User: How can an antibody grip a surface where a tryptophan, a proline and a methionine lie among charged and polar side chains? The target is an SRPBCC family protein from an unclassified Sagittula.

Target sequence: MTLTIRKSVMLSASKDTVWDHLTRAELLGKWFNPARADLSEGQPYELYNAANDNTLCWGTVEKLSPKDHMRWSFTVSPLNGTMTTVTWDLETVPGGTQLSLVHSGLPEGAEDFAVVLGFDKGWHEFMGRLHEIDKMGLPTPCHELT

Starting antibody Fv: VH: EVQLVESGGGLIQPGGSLRLSCAASGLTISNHPMSWVRQAPGKGLEWVSVIVNKKYTSYADSVKGRFTISRDNSKNTLYLQMNSLRAEDTAVYYCARGPLALSSWGQGTLVTVSS VL: DIQMTQSPSSLSASVGDRVTITCQASQDINKYLNWYQQKPGKAPKLLIYDAKKLQTGVPSRFSGSGSGTDFTFTISSLQPEDIATYYCQQFKKLPITFGQGTRLEIK

Co-folded model of the target and the binder:
């Protein structure tokens, strides 16, 4: 009774580096939107627009298996409190890492199609951006120098 | 402009119950994680509770099992149901926007628990 | 839980003085720390977020620095309207926790 979006991208970076770009607040901002703090299991999170400080999406980190899998509960303002699920999976492949996204629990019906289409386009564009930044070498975290 | 207005505070005896309200304007309450923070007279700030969504609420250990955070989206209002009140629950209670980093704060409502 | 230790608990300074308040976390909180100003009878007001970023509308005499476990809040030239209690707050994880507060008075 709900819709699902599926996306994959092949990255040259290691699982360690890709994982950091999914969980470190500033590195998320390199390709998607920055988080207000690093993501950790069982904790709430917010991703925000750095230009105006507005929260764009939020939820909780429901499951986190380091460098392998992460599941968010996920919502945005147009969903009016409806929670969806975003699942990230990393797999080592020849030459790098396959990053896979599953966004499930999306509303069904004609009245919600514009929102669902917006998610589909958005994920395509953001994961494409991550792929382009990967071509130039994804930054590694520098925890001692921050 | 975001405004948060708490109400429902007052004097209550130990063991009693009280429900606080936080009416919001300038934001849609269902679209933001919301927290309660309290301050005992002359003391510092203490986090009480957060609601992220219907499935995720969390509480300080000192209030678990006694307090329940909720919201009514049709009234754009956040609630804190406080049961089995104790003298140490005496404080000004603030609502604030955010689950972790807190931005907009209400002006607070005083709860006094005294026999 | 992450404990925040704030120092000093109170201080008095003259108008024009440089004022420094410190905050220490019991574990690494990266830059996930806010500073609040609270005047008597009022709600806390956010001044500094992410350890060093100035909130919109806050005078430039206020600043913050630090990362990891040790943080500093500074008023470069104290003004009469800065009489307040100041709190640090970590937001790395729940439960969010606050420093004990620093009461600032004018001599």
């Amino acid at each position: 009774m709900t819709l699902t979006i599926r996306k994959s991208v092949m990255l040259s970076a290691s699982k360690d580096t890709v994982w950091d770009h999914l969980t470190r607040a500033e590195l998320l901002g390199k390709w998607f939107n920055p988080a207000r703090a690093d993501l950790s299991e069982g904790q709430p999170y917010e991703l925000y627009n750095a230009a105006n400080d507005n929260t764009l999406c939020w939820g909780t980190v429901e499951k986190l298996s380091p460098k392998d899998h992460m599941r968010w509960s996920f919502t945005v303002s147009p969903l009016n409190g409806t929670m969806t699920t975003v699942t990230w999976d990393l797999e080592t492949v020849p030459g790098g890492t396959q990053l896979s996204l599953v966004h499930s629990g999306l509303p069904e019906g004609a009245e919600d199609f514009a929102v669902v289409l917006g998610f589909d386009k958005g994920w395509h564009e953001f994961m494409g951006r991550l792929h382009e930044i990967d071509k130039m070498g994804l930054p590694t975290p520098c925890h001692e120098l921050t | 402009e975001v405004q948060l207005v708490e109400s429902g505070g007052g004097l209550i005896q130990p063991g009693g119950s009280l429900r606080l309200s936080c009416a919001a304007s300038g934001l849609t309450i269902s679209n933001h994680p919301m927290s309660w923070v309290r301050q005992a007279p002359g003391k510092g700030l203490e986090w009480v509770s957060v609601i992220v969504n219907k499935k995720y609420t969390s509480y300080a250990d000192s209030v678990k099992g006694r307090f329940t955070i909720s919201r009514d989206n049709s009234k754009n209002t956040l609630y804190l149901q406080m049961n089995s009140l104790r003298a140490e629950d005496t404080a000004v209670y603030y609502c604030a926007r955010g689950p972790l980093a807190l931005s907009s704060w209400g002006q607070g409502t005083l709860v006094t628990v005294s026999s | 839980d992450i404990q925040m230790t704030q120092s000093p608990s109170s201080l008095s300074a003259s108008v024009g003085d440089r004022v420094t308040i410190t905050c220490q976390a019991s574990q690494d909180i990266n830059k996930y720390l806010n500073w609040y100003q609270q005047k008597p009878g009022k709600a806390p007001k956010l001044l500094i977020y992410d350890a060093k970023k100035l909130q919109t509308g806050v005078p430039s005499r206020f600043s913050g620095s630090g990362s990891g476990t040790d943080f500093t809040f500074t008023i470069s030239s104290l003004q009469p309207e800065d009489i307040a209690t100041y709190y640090c707050q970590q937001f790395k994880k729940l439960p969010i926790t606050f420093g004990q507060g620093t009461r600032l008075e004018i001599k």

Advisor: It has to cover the nonpolar patches while leaving nearby polar groups either a partner or access to water. All structures and outcomes here are computed predictions, and real binding may differ. Numbering is sequential along each chain and follows no antibody scheme.

User: Heavy-chain Asn53 in CDR-H2 touches target Met83. In CDR-H3, Pro99 meets target Pro44 and Glu46, and Leu100 also meets Pro44. What happens to binding with heavy-chain p.Asn53His, p.Pro99Ser and p.Leu100Gln?

Advisor: Predicted binding gets much weaker, and no reliable bound arrangement emerges. Two polar replacements may remove useful cover from target Pro44, but the three edits cannot be separated.

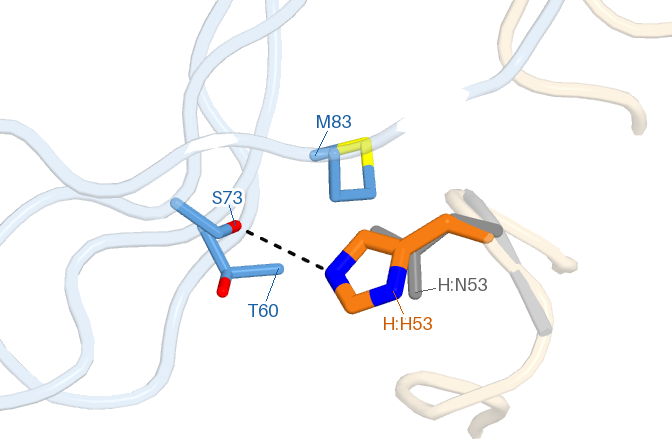
Heavy-chain p.Asn53His near target Thr60, Ser73 and Met83, with the old side chain gray, the new one orange and target residues blue. Dashes in these pictures mark polar contacts in a single prediction; the text counts only contacts that most of the models share.

User: Heavy-chain Ala101 in CDR-H3 has no consistent target contact. Does p.Ala101Val push affinity up or down?

Advisor: Down, in the prediction. The valine and light-chain Phe91 both gain contact with target Arg36, but heavy-chain Leu100 leaves target Pro44. In these surroundings, the extra bulk may shift the loop.

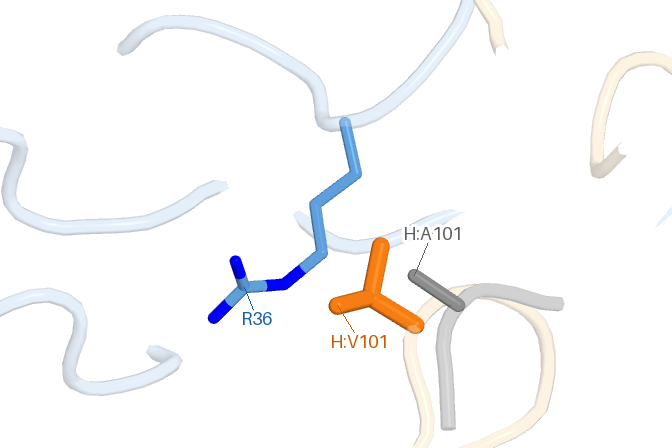
Heavy-chain p.Ala101Val beside target Arg36.

User: Heavy-chain Ser30 grazes target Trp58, Asn80 and Gly81. Heavy-chain Leu100 and light-chain Leu94 rest against target Pro44, and the Leu94 backbone hydrogen-bonds to target Gln43. Before I order heavy-chain p.Ser30Gln and p.Leu100Tyr with light-chain p.Leu94Gln, do they hurt binding?

Advisor: Yes, binding is expected to suffer badly. The mutant cannot be placed with confidence, so its contacts are unknown. A bulky ring and a polar amide may suit target Pro44 less than two leucines do.

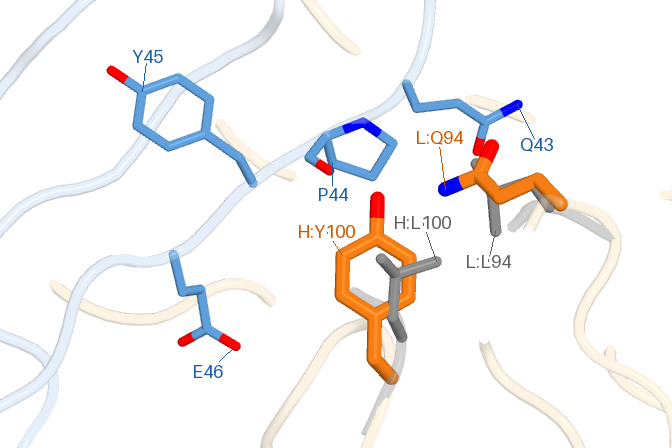
Heavy-chain p.Leu100Tyr and light-chain p.Leu94Gln overlaid on the earlier pose, with target Gln43, Pro44, Tyr45 and Glu46.

User: Heavy-chain Val52 lies against target Gly59 and Thr60. Heavy-chain Tyr56 touches target Pro44 and Thr60 and hydrogen-bonds to the Gly42 backbone. Do heavy-chain p.Val52Thr, p.Tyr56Asp and p.Leu100Phe, also beside Pro44, cost us anything?

Advisor: Yes, much of the predicted binding is lost, leaving no dependable pose. Aspartate could strip away aromatic packing and put charge near a backbone carbonyl, though the other edits may contribute.

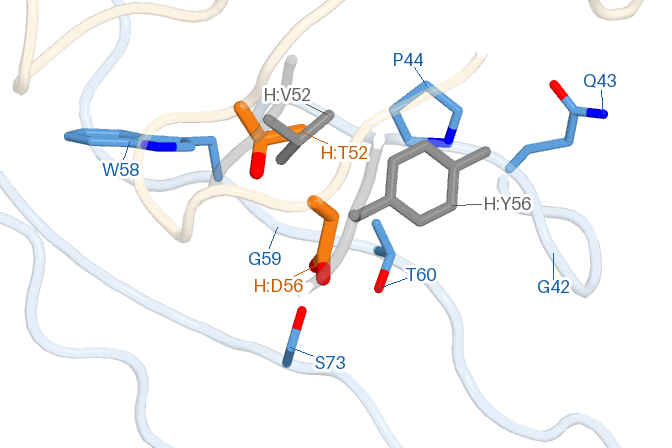
Heavy-chain p.Tyr56Asp and p.Val52Thr overlaid on the earlier pose, with target Gly42, Gln43, Pro44, Trp58, Gly59, Thr60 and Ser73.

User: Do heavy-chain p.Pro99Leu and light-chain p.Leu94Glu, both replacing partners of target Pro44, render the binder less effective?

Advisor: Yes, far less effective as modelled, with no trustworthy placement. Losing proline may loosen CDR-H3, and glutamate is costly to bury against a nonpolar ring.

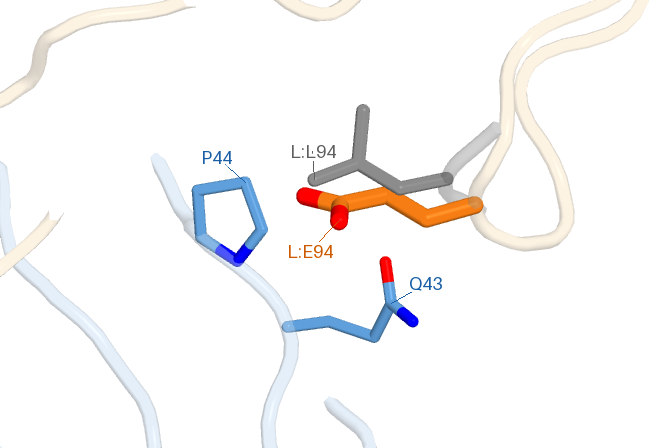
Light-chain p.Leu94Glu overlaid on the earlier pose, with target Gln43 and Pro44.

User: What happens with light-chain p.Leu94Ser alone, where CDR-L3 meets target Gln43 and Pro44?

Advisor: Computed binding gets much weaker, and the pose becomes uncertain. Serine could still make the backbone hydrogen bond, so the likely loss is leucine's nonpolar bulk. The starting design remains the best design so far.

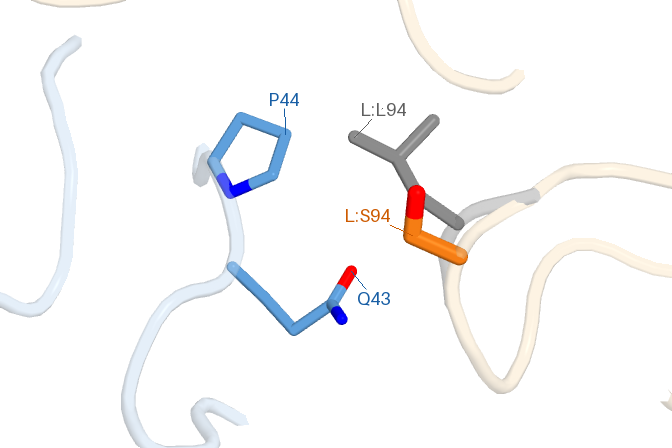
Light-chain p.Leu94Ser overlaid on the earlier pose, with target Gln43 and Pro44.

User: Heavy-chain Ser103 has no regular partner. Light-chain Tyr32 covers target Arg36, Ala37 and Asp38, hydrogen-bonding to the last, and light-chain Phe91 touches Ala37. Does heavy-chain p.Ser103Arg with light-chain p.Tyr32Phe and p.Phe91Lys move affinity up or down?

Advisor: Predicted affinity goes up, and all three edits carry forward. The arginine forms a salt bridge with target Glu46, despite sitting near positive target Arg36. The phenylalanine loses the hydrogen bonds but keeps the packing and adds target Ala25, while the new lysine makes only glancing contact. Light-chain Lys31 also meets target Glu26. Charge pairing may help, but no edit is isolated.

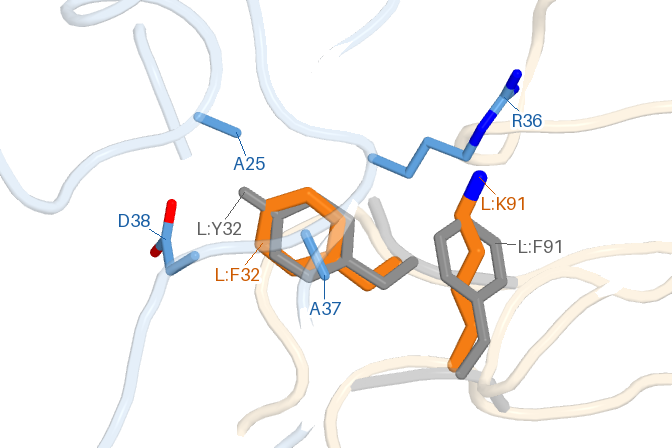
Light-chain p.Tyr32Phe and p.Phe91Lys with target Ala25, Arg36, Ala37 and Asp38.

User: Light-chain Lys31 in CDR-L1 has a salt bridge with target Glu26. Before I order p.Lys31Arg, does it hurt?

Advisor: No, it is predicted to be essentially neutral, and lysine stays. Arginine only brushes target Ala25 and Glu26, suggesting that this salt bridge contributes little.

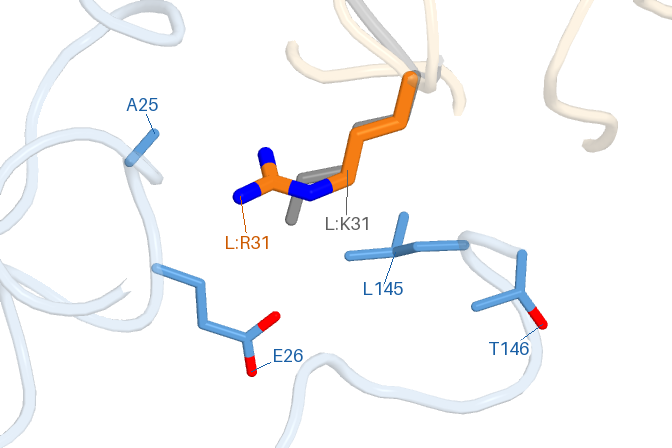
Light-chain p.Lys31Arg with target Ala25, Glu26, Leu145 and Thr146.

User: Heavy-chain Asn31 in CDR-H1 sits against target Trp58 and Ser77, and heavy-chain Ala101 skims target Arg36. Do p.Asn31Asp and p.Ala101Ser cost anything?

Advisor: Yes, modelled binding drops. Aspartate keeps both contacts and adds a hydrogen bond to target Ser77, while the new serine has no stable partner. The contacts do not explain the drop, though partly burying a charge might.

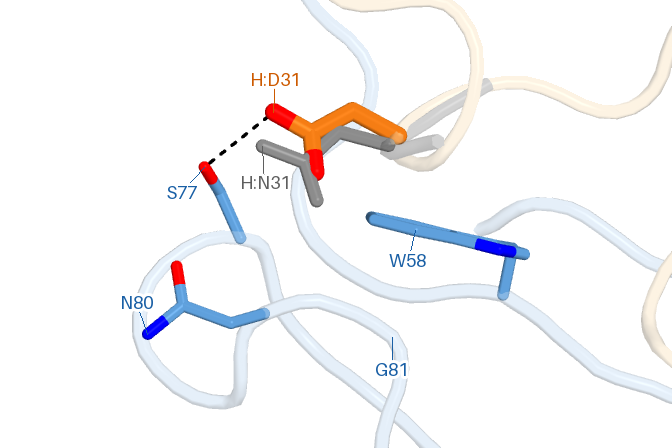
Heavy-chain p.Asn31Asp with target Trp58, Ser77, Asn80 and Gly81.

User: Heavy-chain Ser30 and His32 lightly touch target Trp58, and light-chain Leu94 still holds target Gln43 and Pro44. Do heavy-chain p.Ser30Arg and p.His32Val with light-chain p.Leu94Phe make the binder less effective?

Advisor: Yes, much less, by prediction. The arginine reaches target Asn80 and Gly81, and the valine presses on target Trp58. However, the phenylalanine lacks the Gln43 hydrogen bond, heavy-chain Leu100 leaves Pro44, and heavy-chain Arg103 trades target Glu46 for Asp53. The new contacts may come at the price of a displaced central patch.

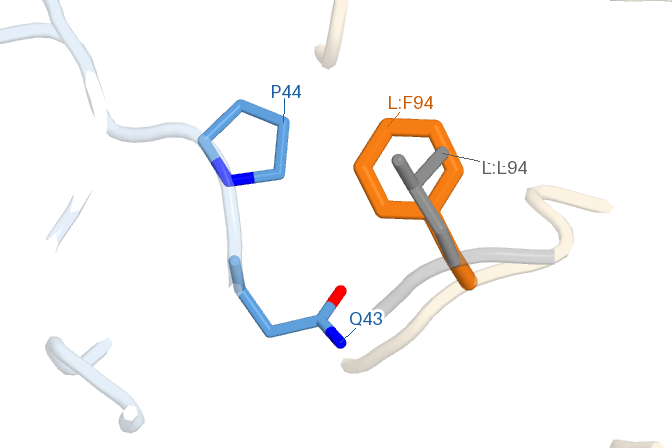
Light-chain p.Leu94Phe with target Gln43 and Pro44.

User: What happens if we go with heavy-chain p.Asn53Ser, where asparagine touches target Met83?

Advisor: Predicted binding improves, making this mutant the best design so far. Serine keeps that contact, so the smaller side chain may simply fit more easily.

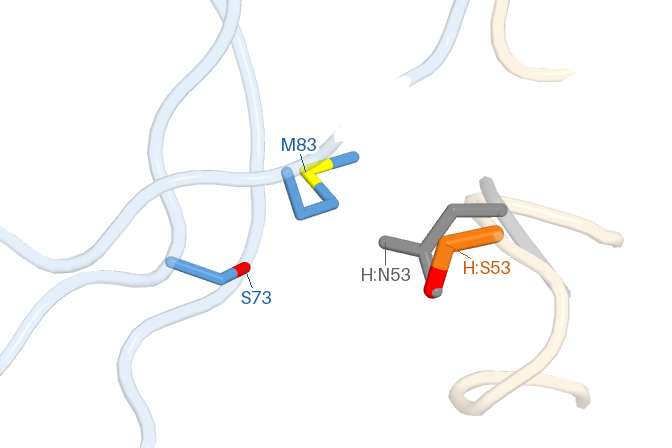
Heavy-chain p.Asn53Ser with target Ser73 and Met83.

User: Does heavy-chain p.Ser53Gly, removing that side chain from target Met83, send affinity up or down?

Advisor: Neither direction, it seems from the prediction, so serine stays. Glycine hardly reaches Met83, but heavy-chain Asn31 and His32 gain contacts with target Trp58, and Asn31 exchanges target Ser77 for Asn80. These shifts may cancel out.

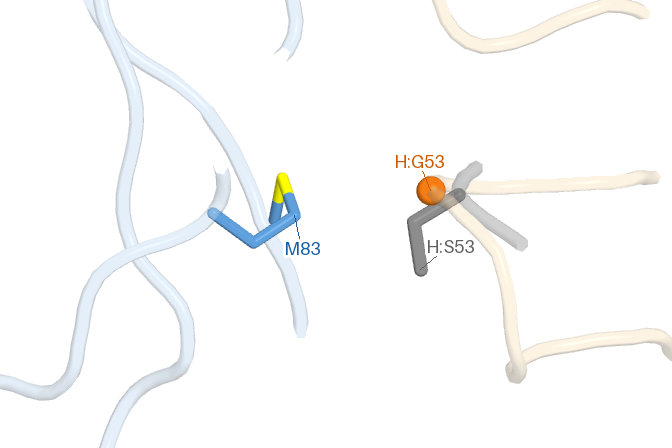
Heavy-chain p.Ser53Gly beside target Met83.

User: Heavy-chain His32 grazes target Trp58, and heavy-chain Ala101 just reaches target Arg36 and Glu46. Before p.His32Asn and p.Ala101Val go on the order sheet, do they hurt?

Advisor: No, they are expected to help, and both are kept. The asparagine remains marginal, while the valine and heavy-chain Arg103 settle against target Arg36 as light-chain Phe32 leaves it. Heavy-chain Asn31 gains a hydrogen bond to the target Ser77 backbone. Unlike in the earlier valine mutant, heavy-chain Leu100 keeps target Pro44. The changed surroundings may accommodate valine, or the asparagine may supply the gain.

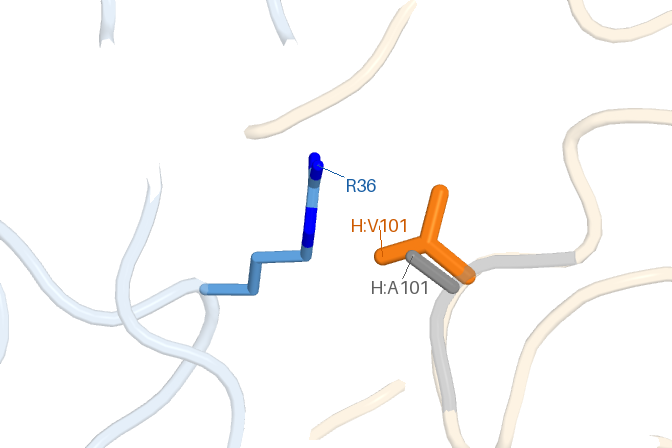
Heavy-chain p.Ala101Val beside target Arg36.

User: Heavy-chain Ser53 still contacts target Met83. Does p.Ser53Thr cost us anything?

Advisor: Yes, computed binding falls. Threonine retains Met83, but heavy-chain Asn31 loses its hydrogen bonds to the target backbone at Ser77 and Gly81. The added methyl group may nudge the neighbouring loop away.

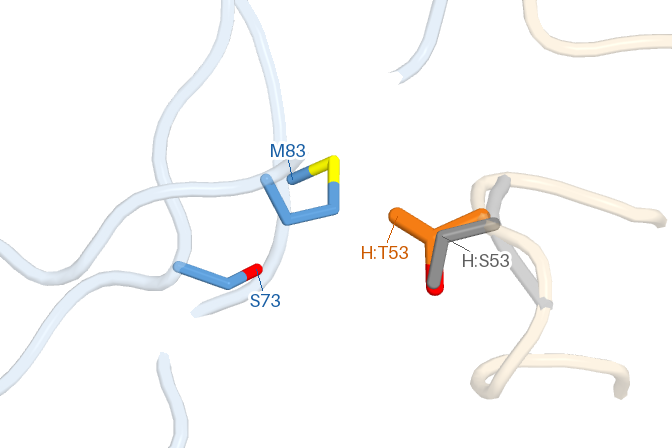
Heavy-chain p.Ser53Thr with target Ser73 and Met83.

User: In the best design so far, heavy-chain Asn31 makes those two bonds, heavy-chain Ser53 meets target Met83, and light-chain Leu94 meets target Gln43 and Pro44. Do p.Asn31Gln, p.Ser53Ile and p.Leu94His leave the binder less effective?

Advisor: Yes, far less effective in the model. Glutamine bonds to target Ser77 and Asn80 but not Gly81, and the other two keep their partners. Heavy-chain Leu100 and Arg103 lose their packing against target Pro44 and Arg36, respectively. Altered side-chain shapes may disturb the overall fit.

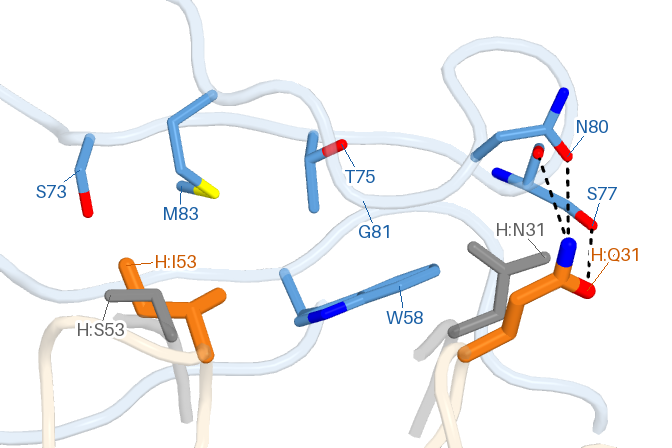
Heavy-chain p.Asn31Gln and p.Ser53Ile with target Trp58, Ser73, Thr75, Ser77, Asn80, Gly81 and Met83.

User: Heavy-chain Tyr56 hydrogen-bonds to target Gly42, heavy-chain Pro99 touches target Pro44 and Glu46, and light-chain Lys91 now lies along target Arg36, bonding to its backbone. What happens with p.Tyr56Phe, p.Pro99Ala and p.Lys91His?

Advisor: Predicted binding gets weaker. Phenylalanine, lacking the hydroxyl, loses target Gly42, alanine loses target Glu46, and histidine keeps only the backbone bond. Any of these losses could contribute.

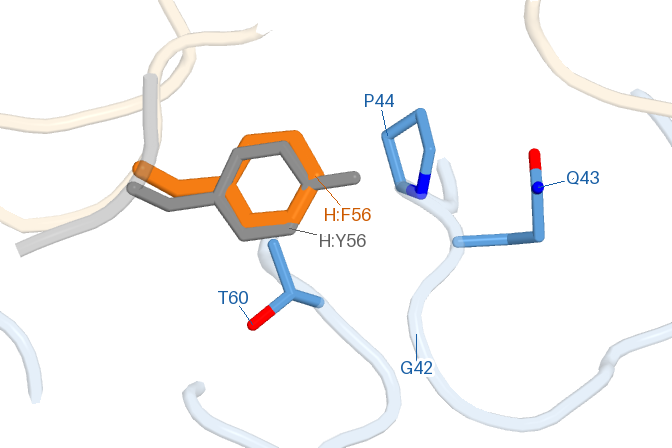
Heavy-chain p.Tyr56Phe with target Gly42, Gln43, Pro44 and Thr60.

User: Which design comes out best overall?

Advisor: The one with heavy-chain p.His32Asn, p.Asn53Ser, p.Ala101Val and p.Ser103Arg, plus light-chain p.Tyr32Phe and p.Phe91Lys. It is predicted to bind far better than the start, with a confidently modelled interface.

Final sequence: VH: EVQLVESGGGLIQPGGSLRLSCAASGLTISNNPMSWVRQAPGKGLEWVSVIVSKKYTSYADSVKGRFTISRDNSKNTLYLQMNSLRAEDTAVYYCARGPLVLRSWGQGTLVTVSS VL: DIQMTQSPSSLSASVGDRVTITCQASQDINKFLNWYQQKPGKAPKLLIYDAKKLQTGVPSRFSGSGSGTDFTFTISSLQPEDIATYYCQQKKKLPITFGQGTRLEIK

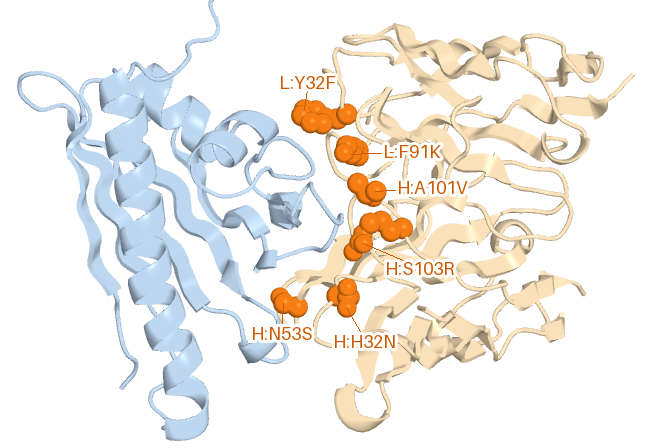
The whole final complex, with the target pale blue, the binder pale orange and side chains that differ from the start as orange spheres.

User: What does this target want from a binder?

Advisor: The predictions favor nonpolar cover around target Pro44, supplied by light-chain Leu94 and heavy-chain Tyr56, Pro99 and Leu100. Only Leu94 is tested alone, so its case is clearest. They also favor a small residue, serine or glycine, at heavy-chain position 53 near target Met83, and keeping neutral heavy-chain Asn31 by target Trp58, Ser77 and Gly81.

Around target Arg36 to Asp38, the favored combination is heavy-chain Val101 and Arg103 with light-chain Phe32 and Lys91. Their separate contributions are uncertain, and the arginine's salt bridge to target Glu46 is absent from the final interface.

The predictions argue against polar or aromatic replacements for the two leucines, branched side chains at heavy-chain position 53, and new contacts that come at the expense of covering target Pro44.